# A nanobody against the methionine-bearing face of HigB-1

A methionine sits in a loop of the toxin HigB-1, from Pseudomonadota, just ahead of a pair of prolines. Its flexible, nonpolar side chain and a neighbouring helix formed the site covered by a 121-residue nanobody. All structures and binding effects described here were predicted by computer, and none was measured in a laboratory.

Target sequence: MAIQSFSCPDTEELFTTGKNARFANIRDVAIRKLTQLDAAPTVVFMKMPPGNDLKFYDGAWHVRIKQQWRLIFKWGDAGPYDVRIDDPH

Starting nanobody: QVQLQESGGGLVQPGGSLRLSCAASGRTLDDYLVSWFRQAPGKEREFVAVAVFSVPTPFYADSVQGRFTVSRDDAKNTVYLQMNSLKPEDTAVYYCAIIPLSSEDLEFKYWGQGTQVTVSS

Predicted complex (target, then binder):
């Protein structure tokens, strides 16, 4: 189901334009994970590949991008929302 | 409640091809994430490929990308793994496993019995 909203302007810029300075070093992987999320019929789809390390905590779903970077989102009736990439510190 | 049976394994020379099948009974696969795994002797089970009915592009492990293709036959309630350009390192027992798209626990609980693939000169 398509991504309904972003809670991070940098993440939205990366997804819509393919570029963003904050995420330059993780760009290709981050775009791949965002593309998977946009196509996901349910959150279970994000379970694979295993490197996604899908987990729910602190009120949101987390998917591993690289090292410390995570794709963070909530899941509602219309699909994923409040999507952001962050270093959860 | 749902049962899976893999078939199509065998002995093949390097560079050859095999087509594995994962036939389901009890439930249609439409409501499931279907994944292929493999386990070589003395190694941990590893991910090979995943497919969902409603998603046009399956995902593959890097080691098989471009050589393996997942397809399905809804009338036969079966998912296929087409394995091309086989290498000795592809030798393993291949398993299919499923998880409901509505699953809350995110664990693969339904597994087939496995089918042996051996790639050798």
């Amino acid at each position: 189901m398509a991504i309904q909203s972003f809670s991070c302007p940098d993440t939205e810029e990366l997804f819509t334009t393919g570029k963003n300075a904050r995420f330059a070093n993780i760009r290709d992987v981050a775009i791949r994970k965002l593309t998977q999320l946009d196509a996901a019929p349910t959150v279970v789809f994000m379970k694979m590949p295993p490197g996604n390390d899908l987990k729910f905590y602190d009120g949101a779903w987390h998917v591993r991008i690289k090292q410390q970077w995570r794709l963070i989102f909530k899941w509602g009736d219309a699909g994923p929302y409040d999507v952001r990439i962050d270093d959860p510190h | 409640q749902v049962q899976l049976q893999e078939s199509g394994g065998g002995l093949v020379q390097p560079g050859g091809s095999l087509r594995l099948s994962c036939a389901a009974s009890g439930r249609t696969l439409d409501d499931y994430l279907v994944s292929w795994f493999r386990q070589a002797p003395g190694k941990e089970r590893e991910f090979v490929a995943v497919a969902v009915f409603s998603v046009p592009t399956p995902f593959y492990a890097d080691s098989v990308q471009g050589r393996f293709t997942v397809s399905r036959d809804d009338a036969k309630n079966t998912v296929y793994l087409q394995m091309n350009s086989l290498k000795p390192e592809d030798t393993a027992v291949y398993y299919c496993a499923i998880i409901p798209l509505s699953s809350e626990d995110l664990e693969f609980k339904y597994w087939g019995q496995g089918t042996q693939v051996t790639v050798s000169s």

Numbering runs sequentially along each chain and follows no antibody scheme. In the starting model, the binder's F37, F47, V50 and F108 surrounded that methionine, target M48. Binder L33, V52, V55 and F59 lay against target F45, while binder L106 reached target V44, K47, L54 and W61. Each trial applied substitutions to the best design so far, called the parent sequence.

## Around target M48 and F45

Trial 1. Introducing V50W/F108V into the binder lowered its predicted affinity for the target. Binder V50 in CDR2 and F108 in CDR3 had both rested on target M48, but the variant could not be placed with confidence. Tryptophan may have crowded the methionine, or valine may have fallen short of it. The parent sequence stayed.

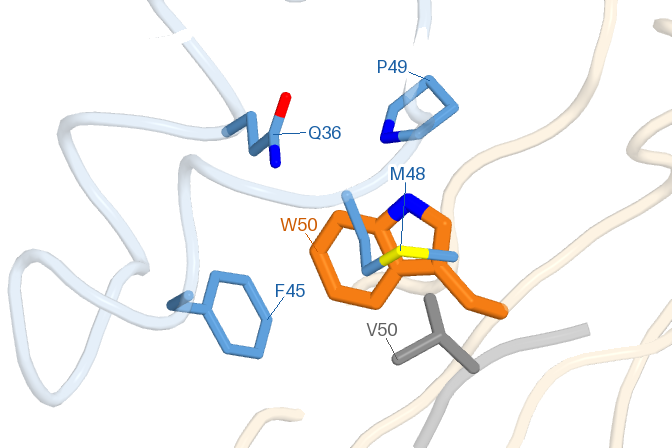
V50W near target Q36, F45, M48 and P49, with the old side chain in gray, the new one in orange and target residues in blue. These views use one predicted model apiece and draw its polar contacts as dashes; a bond that most other predictions lack is treated as absent in the text.

Trial 2. F59W likely made the nanobody a tighter binder than the parent sequence. In CDR2, the phenylalanine had contacted target Q36 and F45, and tryptophan kept these while reaching target T35. Elsewhere, binder V52 shifted from target F45 to P41, I99 left target V44, and L101 lost a backbone hydrogen bond to target T42. The broader ring's coverage of the helix apparently outweighed those losses, and F59W was carried forward.

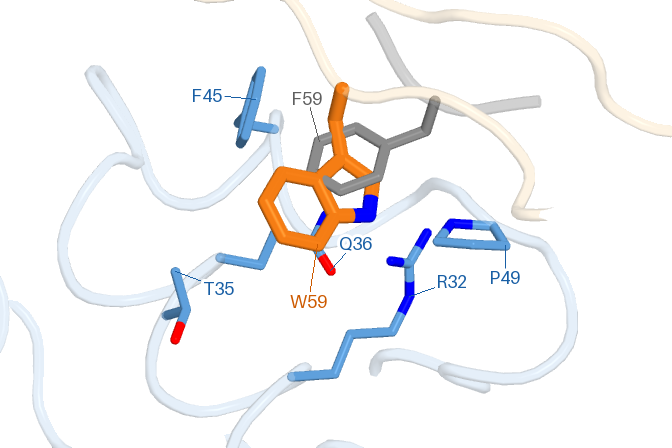
F59W beside target R32, T35, Q36, F45 and P49.

## The target's V44, K47 and W61 surface

Trial 3. All told, the V55I/L106G variant was predicted to bind more weakly. Isoleucine at CDR2 position 55 met target P41 just as valine had. In CDR3, L106 had packed against target V44 and K47 and made a backbone hydrogen bond to K47, whereas glycine only grazed that lysine. Removing the leucine side chain and loosening the loop was the likelier cause, though the pair was not separated. Neither substitution was kept.

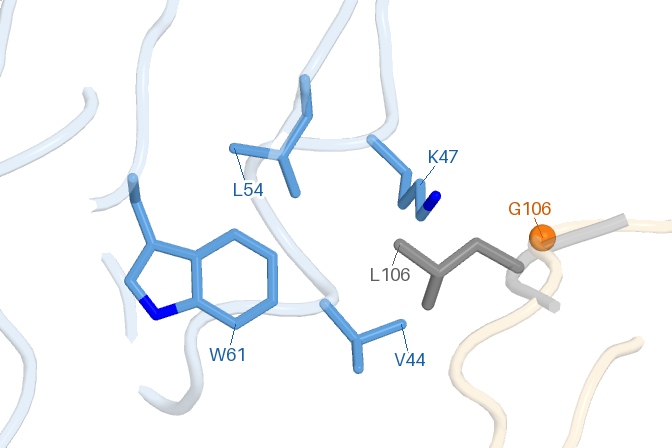
L106G with target V44, K47, L54 and W61.

Trial 4. L33I/F108V: a much worse binder in the prediction. L33 in CDR1 had covered target V44 and F45, and binder F108 had lain against target M48. No reliable complex emerged, so the new contacts could not be read. F108V had now appeared in both unplaceable variants, which cast suspicion on it without clearing L33I. The parent sequence was retained.

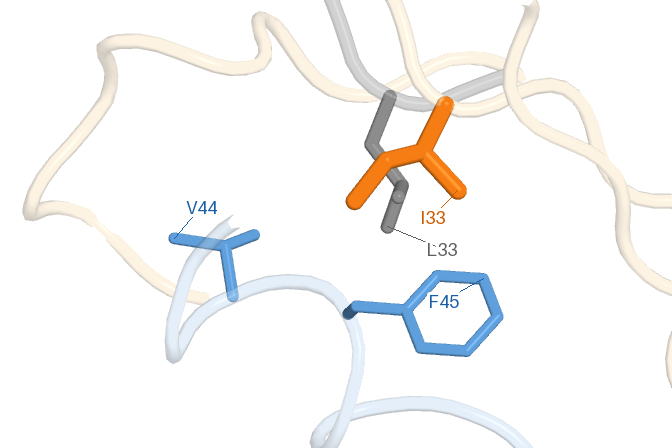
L33I next to target V44 and F45.

Trial 5. Introducing P58S/S103I raised the computed affinity. CDR2 position 58 only brushed target F45, whether proline or serine. In CDR3, S103 had made no stable contact, but isoleucine settled against target W61, a natural partner for a nonpolar side chain. Binder F37 also gained target P50, binder V50 gained F45, and binder T57 gained P41. The isoleucine contact and a CDR2 backbone freed from proline may both have helped, and both substitutions joined the parent sequence.

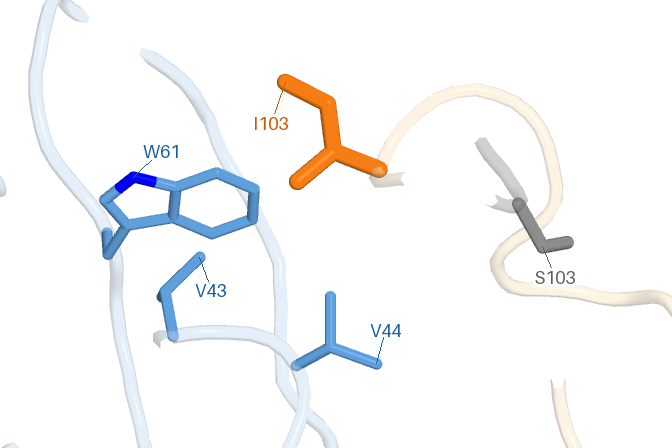
S103I near target V43, V44 and W61, with the old binder laid onto the new pose.

Trial 6. V50L/L106R likely made the binder far looser than the parent sequence. Leucine at position 50 kept valine's contacts with target F45 and M48. Arginine at 106 gave up leucine's packing on target V44 and W61 and merely skimmed K47. A positive charge beside a lysine and a nonpolar patch was plausibly a poor fit, although V50L could have added strain. Both were discarded.

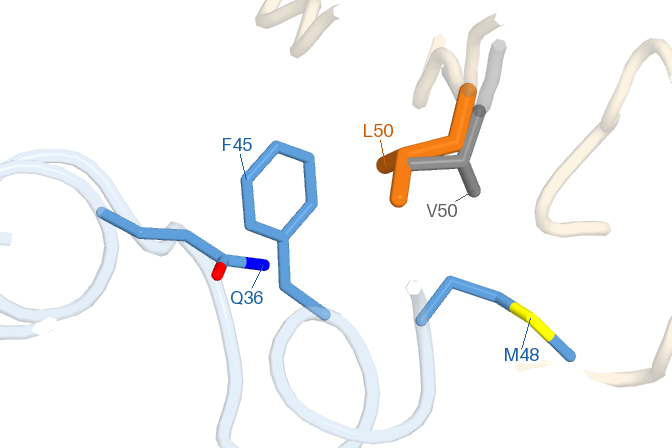
V50L among target Q36, F45 and M48.

Trial 7. All told, the E107D/K109M variant was predicted to bind more strongly. Neither original CDR3 residue had held a steady contact with the target. The new aspartate lightly touched target K47, and the methionine packed against target M48. Replacing lysine with methionine probably added nonpolar cover while removing a positive charge near K47, though the individual contributions were unresolved. Both were carried forward.

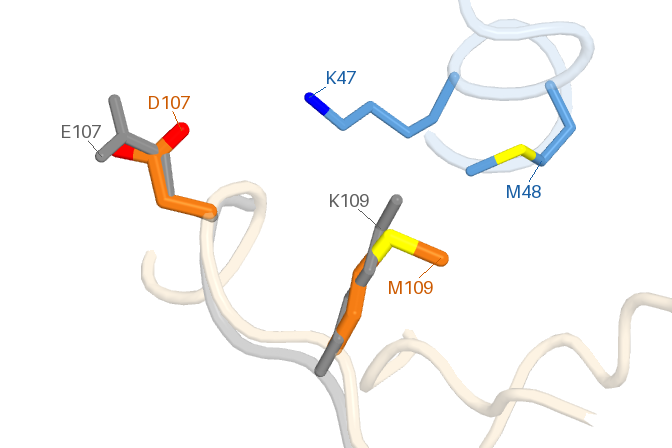
K109M and E107D beside target K47 and M48.

## CDR2 and the residues facing the target's helices

Trial 8. T57V/S58T/W59F/I103A: a far worse binder by prediction. Binder positions 57 and 58 kept their contacts. Phenylalanine at 59 retained target R32, Q36 and F45 but exchanged T35 for P49. Isoleucine at 103 had only grazed target V43 and V44 in this comparison, and alanine made a backbone hydrogen bond to target K47, as did binder E104.

Packing was lost elsewhere, however: binder F47 left target P50, I99 left target M48, and L106 left target V44. The new hydrogen bonds seemingly could not compensate. Reversing F59W probably contributed, given trial 2, and the parent sequence stood.

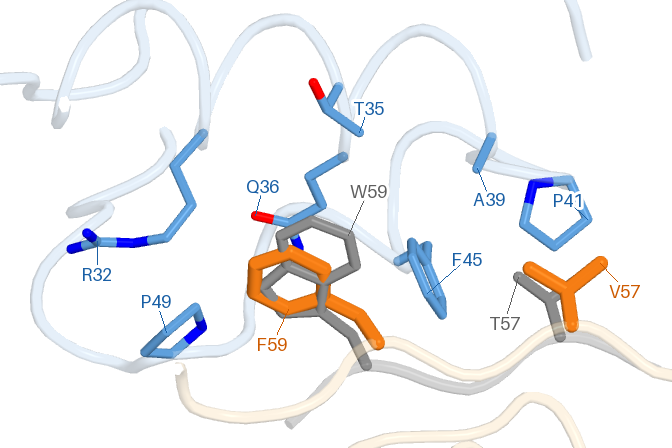
W59F and T57V with target R32, T35, Q36, A39, P41, F45 and P49.

Trial 9. Introducing L33F/I99V sharply lowered the predicted affinity. Phenylalanine at 33 still met target V44 and F45. At CDR3 position 99, isoleucine's packing on target M48 faded to valine's light touch on K47 and M48, while binder I103 gained target V44. A rigid ring may have fitted less well than leucine, or the shorter valine may have left a gap, but the contacts did not explain so large a drop. The variant was set aside.

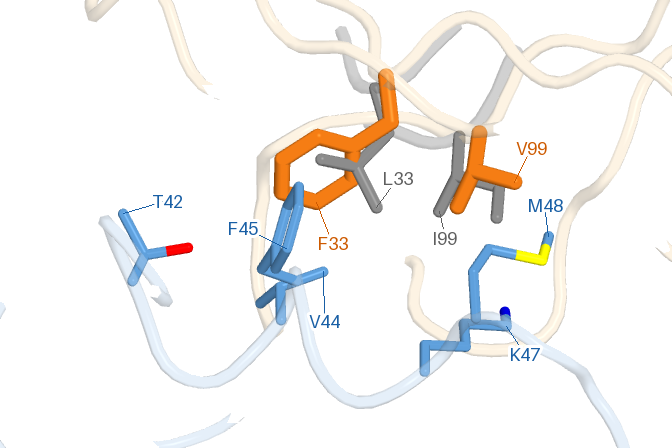
L33F and I99V near target T42, V44, F45, K47 and M48.

Trial 10. S35K/S58Y likely made the binder much looser than the parent sequence. Binder S35 in CDR1 had just reached target M48, whereas lysine found no stable partner. Tyrosine at 58, like serine, only brushed target F45. The nanobody also docked differently, perhaps because a long, charged side chain could not be housed beside the methionine. Neither substitution was adopted.

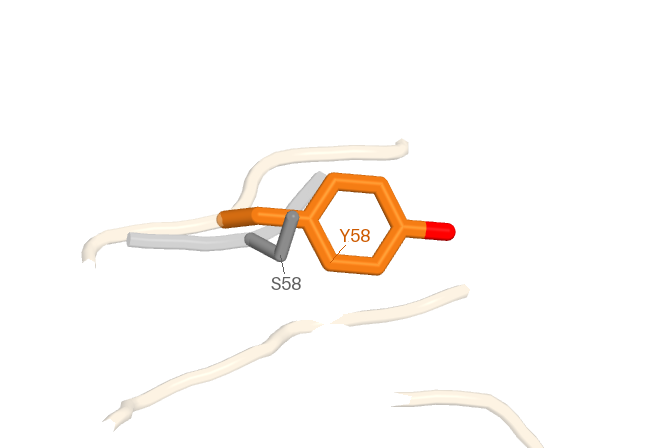
S58Y, with the old binder laid onto the new pose and no target residue close enough to draw.

## Where CDR2 and CDR3 flank the site

Trial 11. All told, the L106K variant bound more weakly in the prediction. Leucine had packed against target V44 and W61, while lysine offered only a backbone hydrogen bond to target K47. Because this substitution came alone, it tied the loss to position 106. Glycine, arginine and lysine had each lost the contact with V44, suggesting that this spot needed a sizeable nonpolar side chain. L106 remained.

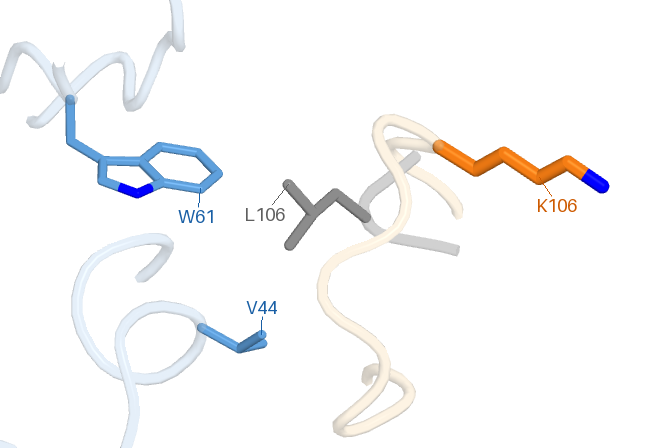
L106K beside target V44 and W61.

Trial 12. F53L/P56D/T57V/I99V: a better binder, as modelled. CDR2 positions 53 and 56 had no steady target contact before or after. Valine at 57 kept threonine's contacts with target P41 and F45, replacing a hydroxyl with a methyl group suited to those rings. Valine at 99 traded packing on target M48 for glancing contact with V44 and M48.

CDR3 appeared to settle more favorably, since L101 gained target V44, I103 gained target V43, and D107 formed a salt bridge with target K47. No substitution could take sole credit, and all became part of the parent sequence. T57V and I99V had also occurred in the poorly rated variants of trials 8 and 9, so either their companions were responsible there or their effects depended on context.

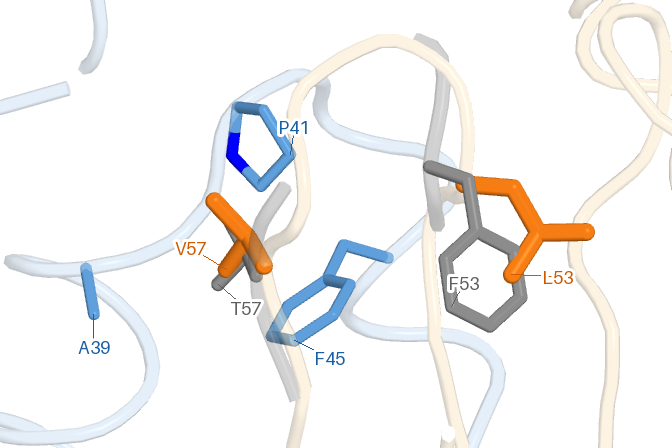
T57V and F53L with target A39, P41 and F45.

Trial 13. Introducing V52I/L101H greatly lowered the computed affinity. Binder V52 had packed against target P41 and F45, and L101 against target V44. The variant yielded no trustworthy pose. Isoleucine may have overfilled a snug space, or polar histidine may have been unsuited to V44. The parent sequence was unchanged.

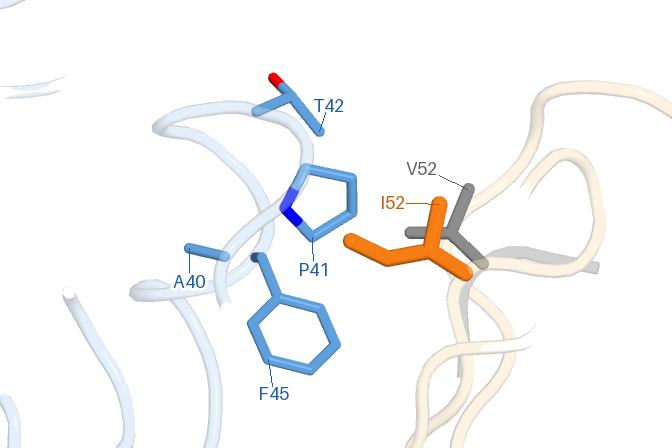
V52I near target A40, P41, T42 and F45, with the variant laid onto the earlier design's pose.

## Beside the target's M48 loop and V44

Trial 14. S35W likely made the binder far looser than the parent sequence. Tryptophan packed against target M48, which serine had only grazed, and binder L106 gained a backbone hydrogen bond to target K47. Yet L106 lost its packing on K47, binder F37 lost target P50, and L101 lost target V44. The large ring probably wedged the surfaces apart, so a new contact came at the expense of the surrounding fit. Serine was retained.

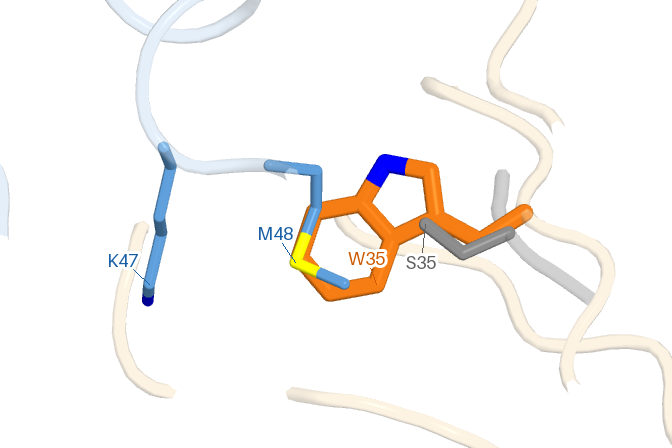
S35W beside target K47 and M48.

Trial 15. All told, the S35V/W59Y/I103L/D107Y variant was predicted to bind far more weakly. Valine at 35 packed against target M48. Tyrosine at 59 kept target Q36 and F45 and gained P49, but lost R32 and T35. Leucine at 103 kept target W61 without V43, and tyrosine at 107 replaced the salt bridge to target K47 with a faint touch. These losses plausibly added up, and none of the substitutions was kept.

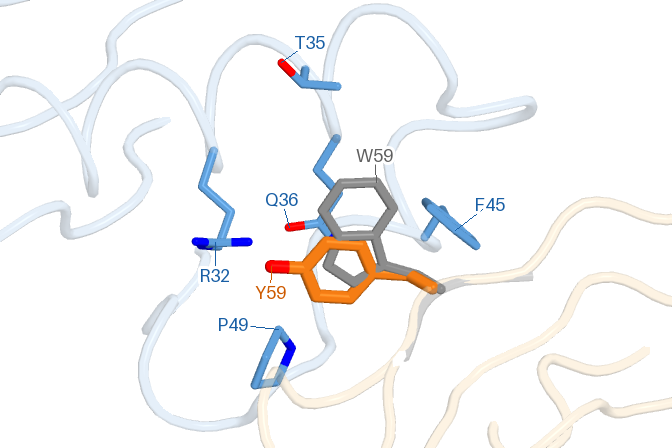
W59Y with target R32, T35, Q36, F45 and P49.

Trial 16. L33Q/V55E/P100F/D107V: a much worse binder in the model. In the parent sequence, L33 had covered target V44 and F45, V55 had rested on target P41, P100 had skimmed target V44, and D107 had paired with target K47. The variant could not be docked reliably. It put polar groups at nonpolar contacts, removed a loop-stiffening proline and gave up the salt-bridging charge, any of which might have mattered. It was not carried forward.

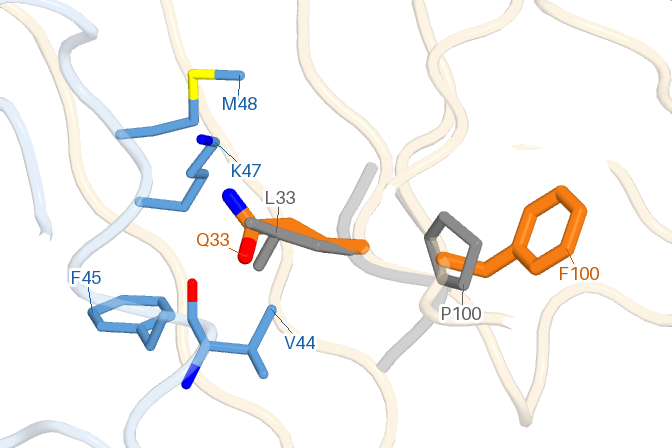
L33Q and P100F near target V44, F45, K47 and M48, with the variant laid onto the earlier design's pose.

## What this face of HigB-1 favored

The best design came from trial 12 and carried F53L/P56D/T57V/P58S/F59W/I99V/S103I/E107D/K109M. It was predicted to bind far better than the starting nanobody, with a confidently modelled interface.

Final nanobody: QVQLQESGGGLVQPGGSLRLSCAASGRTLDDYLVSWFRQAPGKEREFVAVAVLSVDVSWYADSVQGRFTVSRDDAKNTVYLQMNSLKPEDTAVYYCAIVPLSIEDLDFMYWGQGTQVTVSS

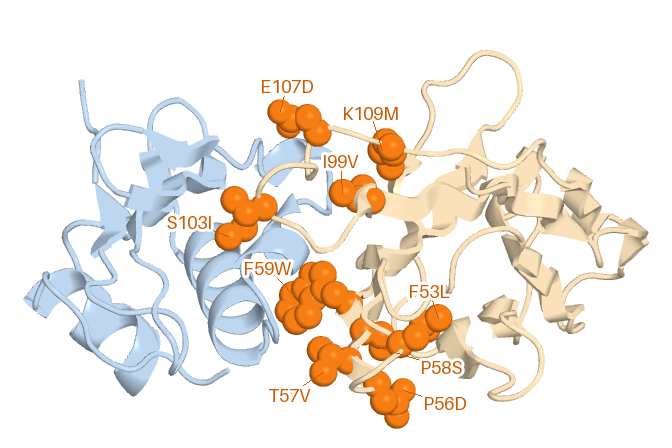
The whole final complex, with the target in pale blue, the binder in pale orange and side chains that differ from the start as orange spheres.

The predictions favored closely fitted nonpolar cover. Binder L33, V52, V55, V57 and L101 supplied aliphatic side chains over target P41, V44 and F45, while binder F37, F47, V50 and M109 enclosed target M48. The clearest preferences, each tested alone, were tryptophan over phenylalanine at binder 59, against the target's T35 and Q36 helix, leucine over lysine at 106, and serine over tryptophan at 35. Binder I103 joined L106 in covering target W61.

Acidic side chains suited the target's basic residues. Binder D107 paired with target K47, and framework D62 paired with target R32, which also made a backbone hydrogen bond with binder Y60. Neither D62 nor Y60 was varied.

The predictions argued against bulk at binder 35 and against positive charge or loss of the side chain at 106. On the weaker evidence of combined substitutions, they also favored keeping L33 and F108, avoiding larger residues at 50 and 52, and keeping polar groups off the target's nonpolar patch.